Engineer: The target is a GNAT family N-acetyltransferase from Dietzia cinnamea.

Target sequence: PAGGGVTALPPRGGHVFVAEQDCPYAEIDDVDADPGTTHLLARGSGGELVATLRVFADDAADGLMHVGRVCTAPSWRGRGIAADLIRRALELCGDRPVEIGAQAHLERWYEQFGFVRCGQDYIDGRIPHLPMRRDLLG

Starting minibinder: NRLRELLLRDGIAPLLNVIARASAKERRRMKRLLRELGITVILIEVEGREPSEEDDDDPAQGNPALARRYFGPPRSPVEAYERFFEAEAAAQ

Structure prediction before any mutation:
Amino acid sequence: PAGGGVTALPPRGGHVFVAEQDCPYAEIDDVDADPGTTHLLARGSGGELVATLRVFADDAADGLMHVGRVCTAPSWRGRGIAADLIRRALELCGDRPVEIGAQAHLERWYEQFGFVRCGQDYIDGRIPHLPMRRDLLG
Amino acid sequence: NRLRELLLRDGIAPLLNVIARASAKERRRMKRLLRELGITVILIEVEGREPSEEDDDDPAQGNPALARRYFGPPRSPVEAYERFFEAEAAAQ
């Protein structure tokens, strides 16, 4: 068809309602199924899943590791569980550099593990994030 | 491999709930099946942990979709368990 026409019409006289919708594509990726991925899970005394994260190697950068999908169940927050999982994840990574995509309001929280900002803020799932990196040898 | 296809379709979250609630013997078997795909699961017990009013701002607070996937209302444990073992038959 012809390329170059613009046919959109602006709304007239109506109220604009913005629906809050999460894009489902960001929730599932191939990393969960990639060889070499490690999932940590924390289990409560009743057998319930209370926290999790994953650790995986970067596709391209040799030696670079990632930690992501850090979650704690709402009723279990504030007990140091996520911090313990992160420390265990860093033990698994050893001396290799590690990157995370941190929610912006948690920057100082992640600094306790040696992460520092390594780039510009970005939006993921409507939430501000920043890249942070921990590099013990660096 | 059917387990890998399930992981690509649904992610790991449903299987982590099954693993957490399984008996120790069943957990060992499930972890072995995942290890055959190169995927490691490490389980940490957190008994006796009490709330602290300081310092543990949980990173998941700002992502309700992710929290719902991992910690939402339980589905039938039988369905989640059968999903795991449906994939096992293809691995043999």

Analyst: All structures and binding changes here are computed predictions, not measurements.

Engineer: How do you rate N to S at position 17 and R to I at position 49 of the binder?

Analyst: Neutral, by prediction, so the parent stays. S17 only grazes target L49, where asparagine packed. In a binder loop, I49 still rests on target I81 but gives up arginine's hydrogen bonds with target R79 and salt bridge with D84. New contacts elsewhere may compensate.

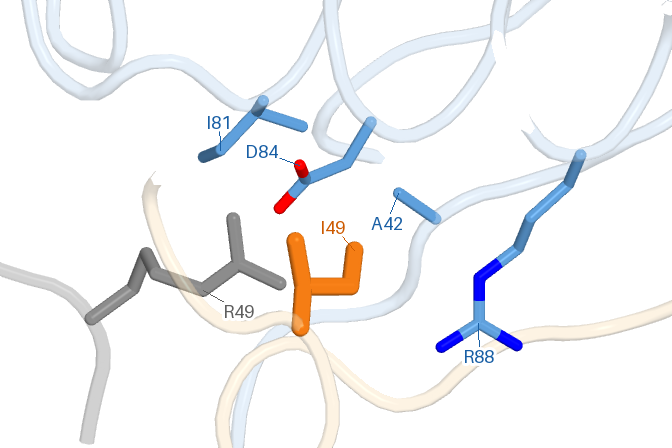
R to I at position 49 near target I81 and D84, with the old side chain gray, the new one orange and target residues blue. Throughout, dashed lines are the polar contacts of just the one model drawn; the text goes by what most predictions agree on, which may be fewer bonds.

Engineer: Which direction does binding move with E to I at position 45 and Q to E at position 61?

Analyst: Predicted binding stays flat. On the binder's strand, I45 keeps packing against target R43 without the salt bridge, so that charge pair looks dispensable. Loop residue 61 shifts from target R77 to L106.

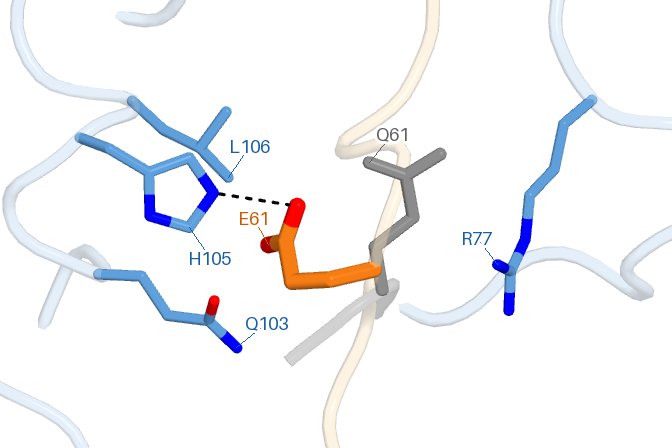
Q to E at position 61, with target R77 and L106.

Engineer: Are L to A at position 66 and R to A at position 69 deleterious?

Analyst: No, they are predicted to be neutral. In the binder's fourth helix, L66 lay against target R69 and C71, and binder R69 against target I28. The alanines hardly reach the target, suggesting neither long side chain is essential.

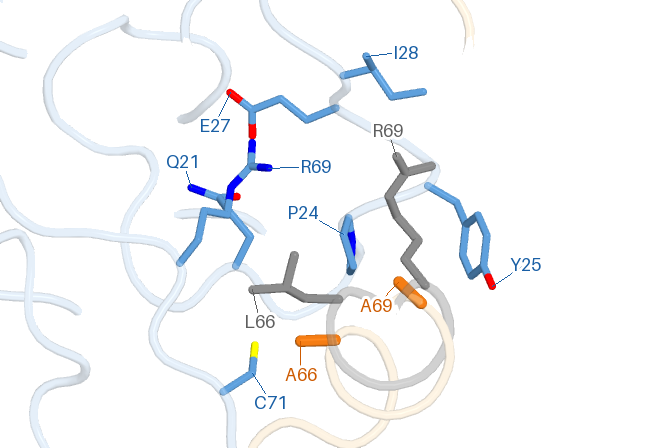
L to A at position 66 and R to A at position 69, with target I28, R69 and C71.

Engineer: Rate R to H at position 4 with N to A at position 63.

Analyst: Most likely neutral for binding. In the first helix, H4 loosens arginine's contact with target A33. Loop residue 63 exchanges glancing contacts with target Q103 and I127 for packing on Y25.

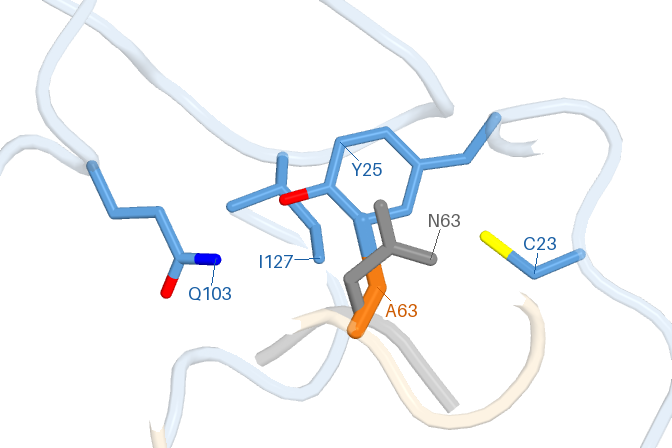
N to A at position 63, with target Y25, Q103 and I127.

Engineer: Where does binding go with L to A at position 7 and G to V at position 38?

Analyst: Sharply downward, in the prediction. A7 loses most of leucine's packing on target A33. V38 keeps the backbone bond to target G36 and adds contact with P35, but binder I39 leaves A33 and binder I12 loses its hydrogen bond to target D32. The cause could be lost packing, or a branched residue straining a loop that suits glycine.

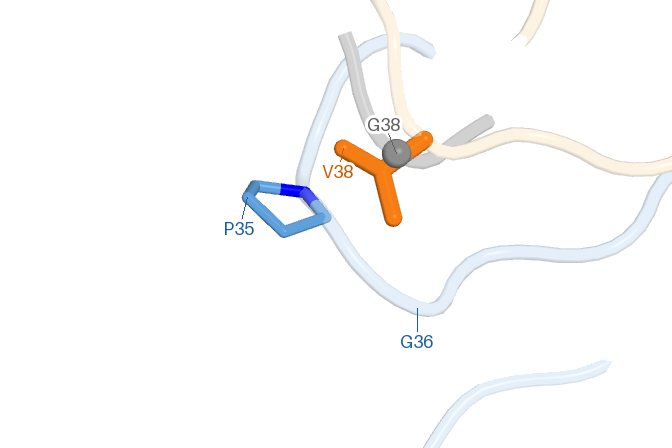
G to V at position 38, with target P35 and G36.

Engineer: Do I to L at position 44 and P to N at position 77 hurt binding?

Analyst: No, they are predicted to help, and this variant becomes the parent. L44 keeps the strand's backbone bonds to target L41 and R43 and its packing on L85, while leaving R88. Position 77, in the fifth helix, has no lasting target contact either way. Leucine may fit better, but the contacts don't explain the gain, and neither replacement can take sole credit.

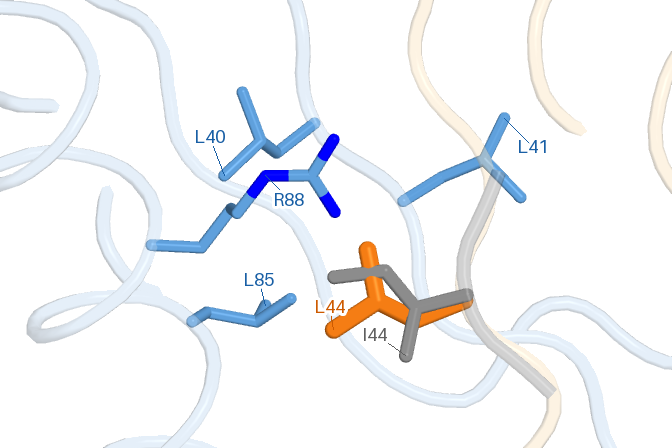
I to L at position 44, with target L41, L85 and R88.

Engineer: What is your rating for V to L at position 46 and N to L at position 63?

Analyst: Neutral, most likely. Just beyond the strand, L46 adds target A42, R43 and V50 to valine's packing on W76 and I81. L63 settles against target H15, G125 and I127. Binder R49 and D58 each lose hydrogen bonding, perhaps offsetting the extra hydrophobic contact.

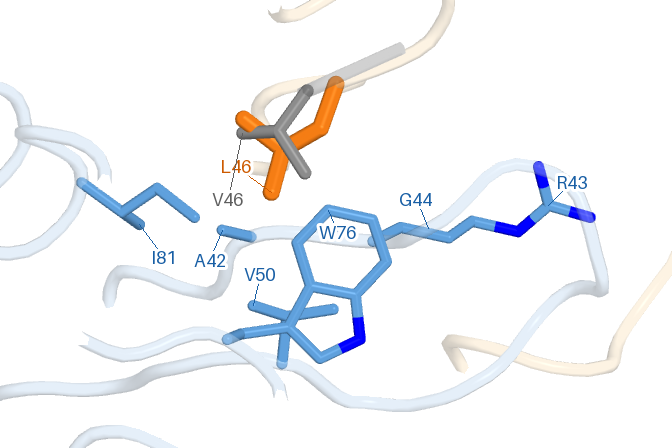
V to L at position 46, with target A42, V50, W76 and I81.

Engineer: Which way does binding move with L to F at position 7 and F to P at position 71?

Analyst: Far downward, as modelled, and the pose shifts. F7 packs on target D32 as well as A33. F71 filled a site lined by target L49, V50, A51, C71, T72 and A73, whereas proline makes no stable contact and can disrupt the fourth helix. Losing that aromatic anchor is the likelier cause, though F7 may contribute.

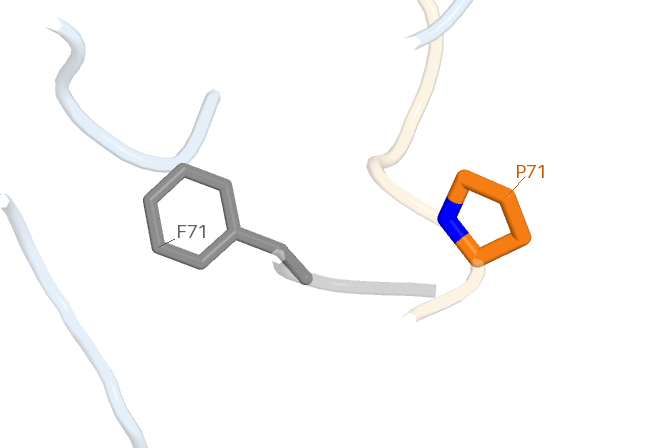
F to P at position 71, with the old binder overlaid on the new pose and no target residue near enough to draw.

Engineer: Is it damaging to change D to G at position 58 and R to K at position 68?

Analyst: No, the prediction is neutral. Loop residue D58 hydrogen-bonded to target T72 and packed on R77, while glycine just brushes L106 and W109. K68 skims target D22, where arginine had no steady partner. Neither original side chain appears critical.

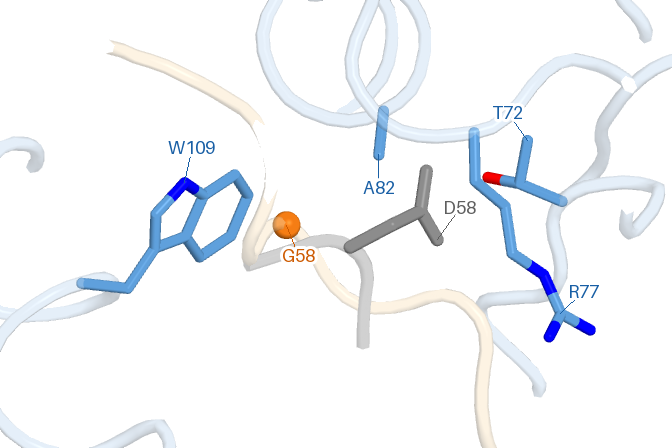
D to G at position 58, with target T72, R77 and W109.

Engineer: Rate L to M at position 37 with I to V at position 39.

Analyst: Neutral for predicted binding. In the third helix, M37 reaches target A33, where leucine only grazed P35. V39 stays on A33 while binder L8 leaves it, so hydrophobic cover there seems simply redistributed.

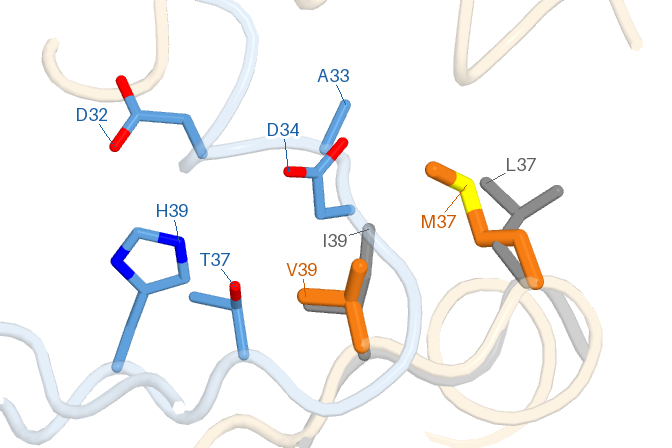
L to M at position 37 and I to V at position 39, with target A33 and D34.

Engineer: How does binding respond to R to K at position 9 and L to Q at position 66?

Analyst: It is expected to stay level. Position 9 remains positive and only just meets target I28. Polar Q66 loosens leucine's packing on target R69, which fits the earlier tolerance of alanine there.

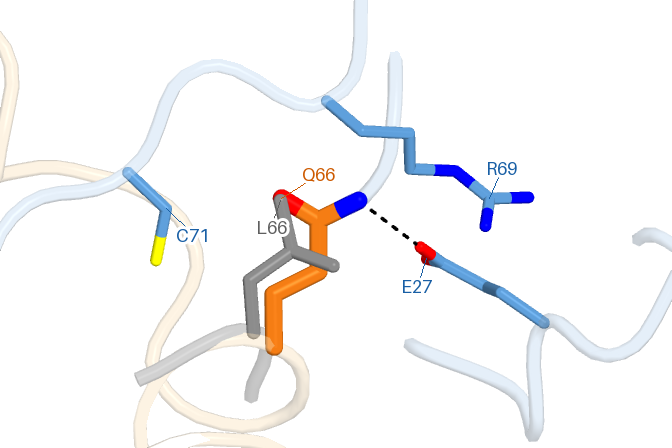
L to Q at position 66, with target R69 and C71.

Engineer: Are I to T at position 42 and R to K at position 69 harmful?

Analyst: No, they are modelled as neutral. T42 loses packing on target T38 and L92 but retains L40 and the backbone bonds to H39 and L41, which may matter more. K69 trades target E27 for a salt bridge with D32, though it also approaches the target's positive R69.

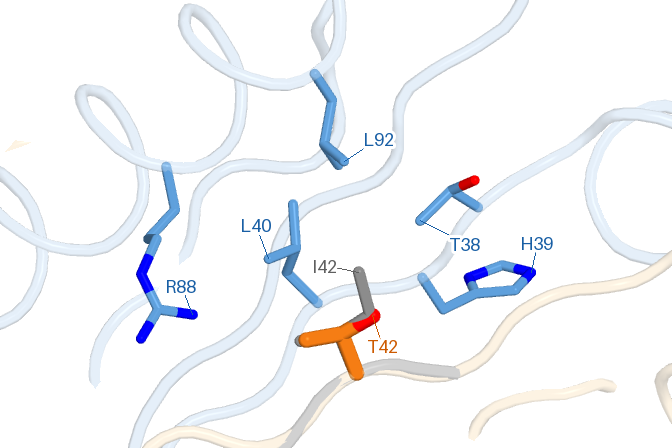
I to T at position 42, with target T38, L40 and L92.

Engineer: How would you rate R to A at position 69 with G to D at position 72?

Analyst: Beneficial, by prediction, making this the new parent. A69 largely withdraws from target E27, and loop position 72 has no steady contact before or after. Elsewhere, binder I12 regains its backbone bond to target D32, and binder I19 packs on target L41. The effect may be indirect. A69 brought no gain alongside A66 on an earlier parent, but that doesn't isolate D72.

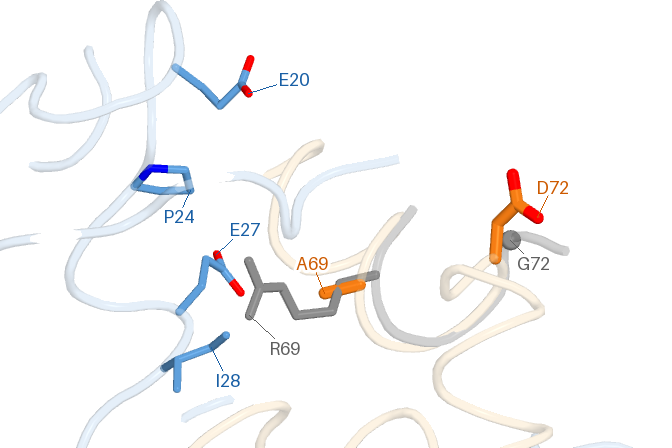
R to A at position 69 and G to D at position 72, with target P24, E27 and I28.

Engineer: Which direction does binding take with L to V at position 43 and E to Q at position 82?

Analyst: Neither, in the model. Valine suits a strand and preserves leucine's packing on target L41 and R43. Position 82, in the fifth helix, stays clear of the target.

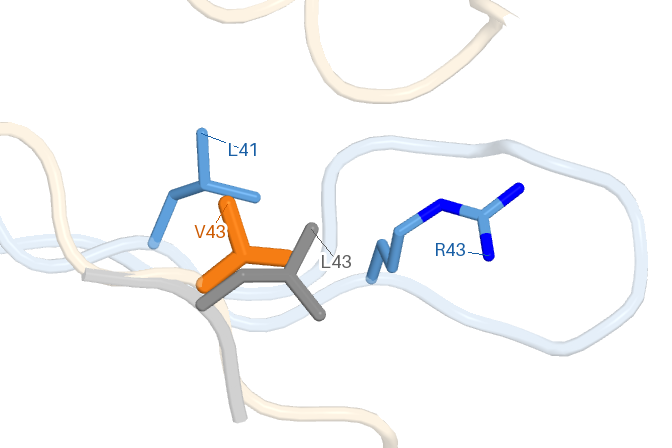
L to V at position 43, with target L41 and R43.

Engineer: Are I to V at position 39 and Q to F at position 61 deleterious?

Analyst: No, the expected effect is neutral. V39 again holds target A33. F61 skims target Q103 and H105 much as glutamine did, so its ring apparently finds no pocket.

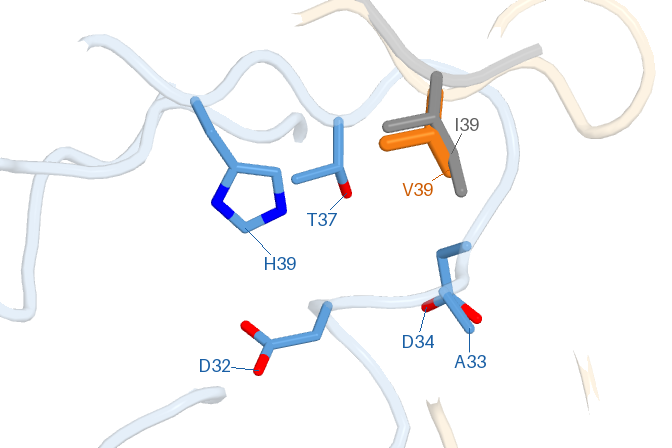
I to V at position 39, with target D32, A33 and D34.

Engineer: Rate V to R at position 41 with P to M at position 74.

Analyst: Very harmful, the prediction says. Strand residue 41 only brushes target H39 and L41 in either form, and loop residue 74 has no steady contact. Yet the pose shifts, pulling binder L8 off target D30 and A33 and breaking the bond from binder I12 to target D32. Direct contacts don't explain this; a charge replacing valine, or the loss of proline's rigidity, might disturb the binder's fold.

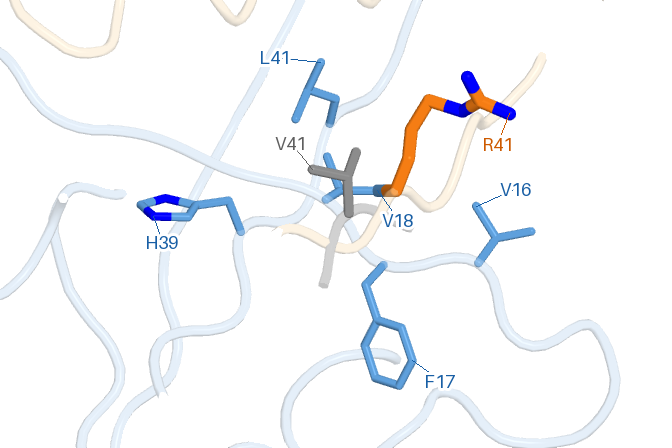
V to R at position 41, with target H39 and L41.

Engineer: Where does binding move with R to Y at position 27 and E to D at position 50?

Analyst: Nowhere, as computed. In the third helix, Y27 removes a positive charge near target R43 but also loses the packing there, so the effects may cancel. D50, like glutamate, only grazes target G78 and R79.

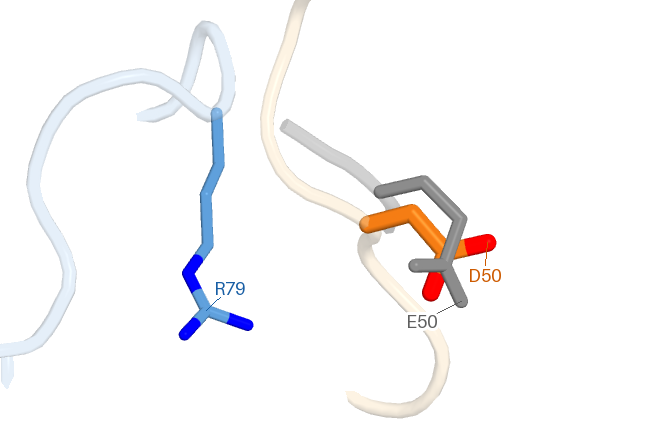
E to D at position 50, with target R79.

Engineer: Which design comes out best overall?

Analyst: The one carrying L44, N77, A69 and D72. It is predicted to bind far better than the start, with a confidently modelled interface.

Final sequence: NRLRELLLRDGIAPLLNVIARASAKERRRMKRLLRELGITVILLEVEGREPSEEDDDDPAQGNPALARAYFDPPRSNVEAYERFFEAEAAAQ

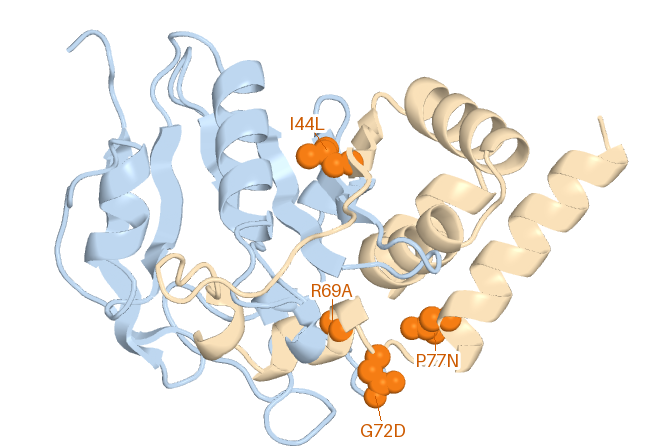
The final complex, with the target pale blue, the binder pale orange and side chains that differ from the start as orange spheres.

Engineer: What does this target want from a binder?

Analyst: The predictions favor a strand, around binder positions 40 to 46, pairing through its backbone with target T37 to R43. Its side chains have some freedom, with leucine at 44 against target L85 and a hydrophobic residue at 46 against W76 and I81. They also favor aromatic F71 in the site around target A51 and C71, and nonpolar cover for target A33 from binder positions 7, 8 and 39. Binder I12 against target D32 and H39, L16 against L41, and P59 against V70 and W109 add packing, though no variant replaces them.

The polar contacts of binder E45, R49 and D58 look replaceable, and extra bulk at 46, 61 or 63 brings no predicted gain. The combinations to avoid are A7 with V38, F7 with P71, and R41 with M74. Since either member could be responsible, the predictions favor keeping binder L7, G38, V41, F71 and P74.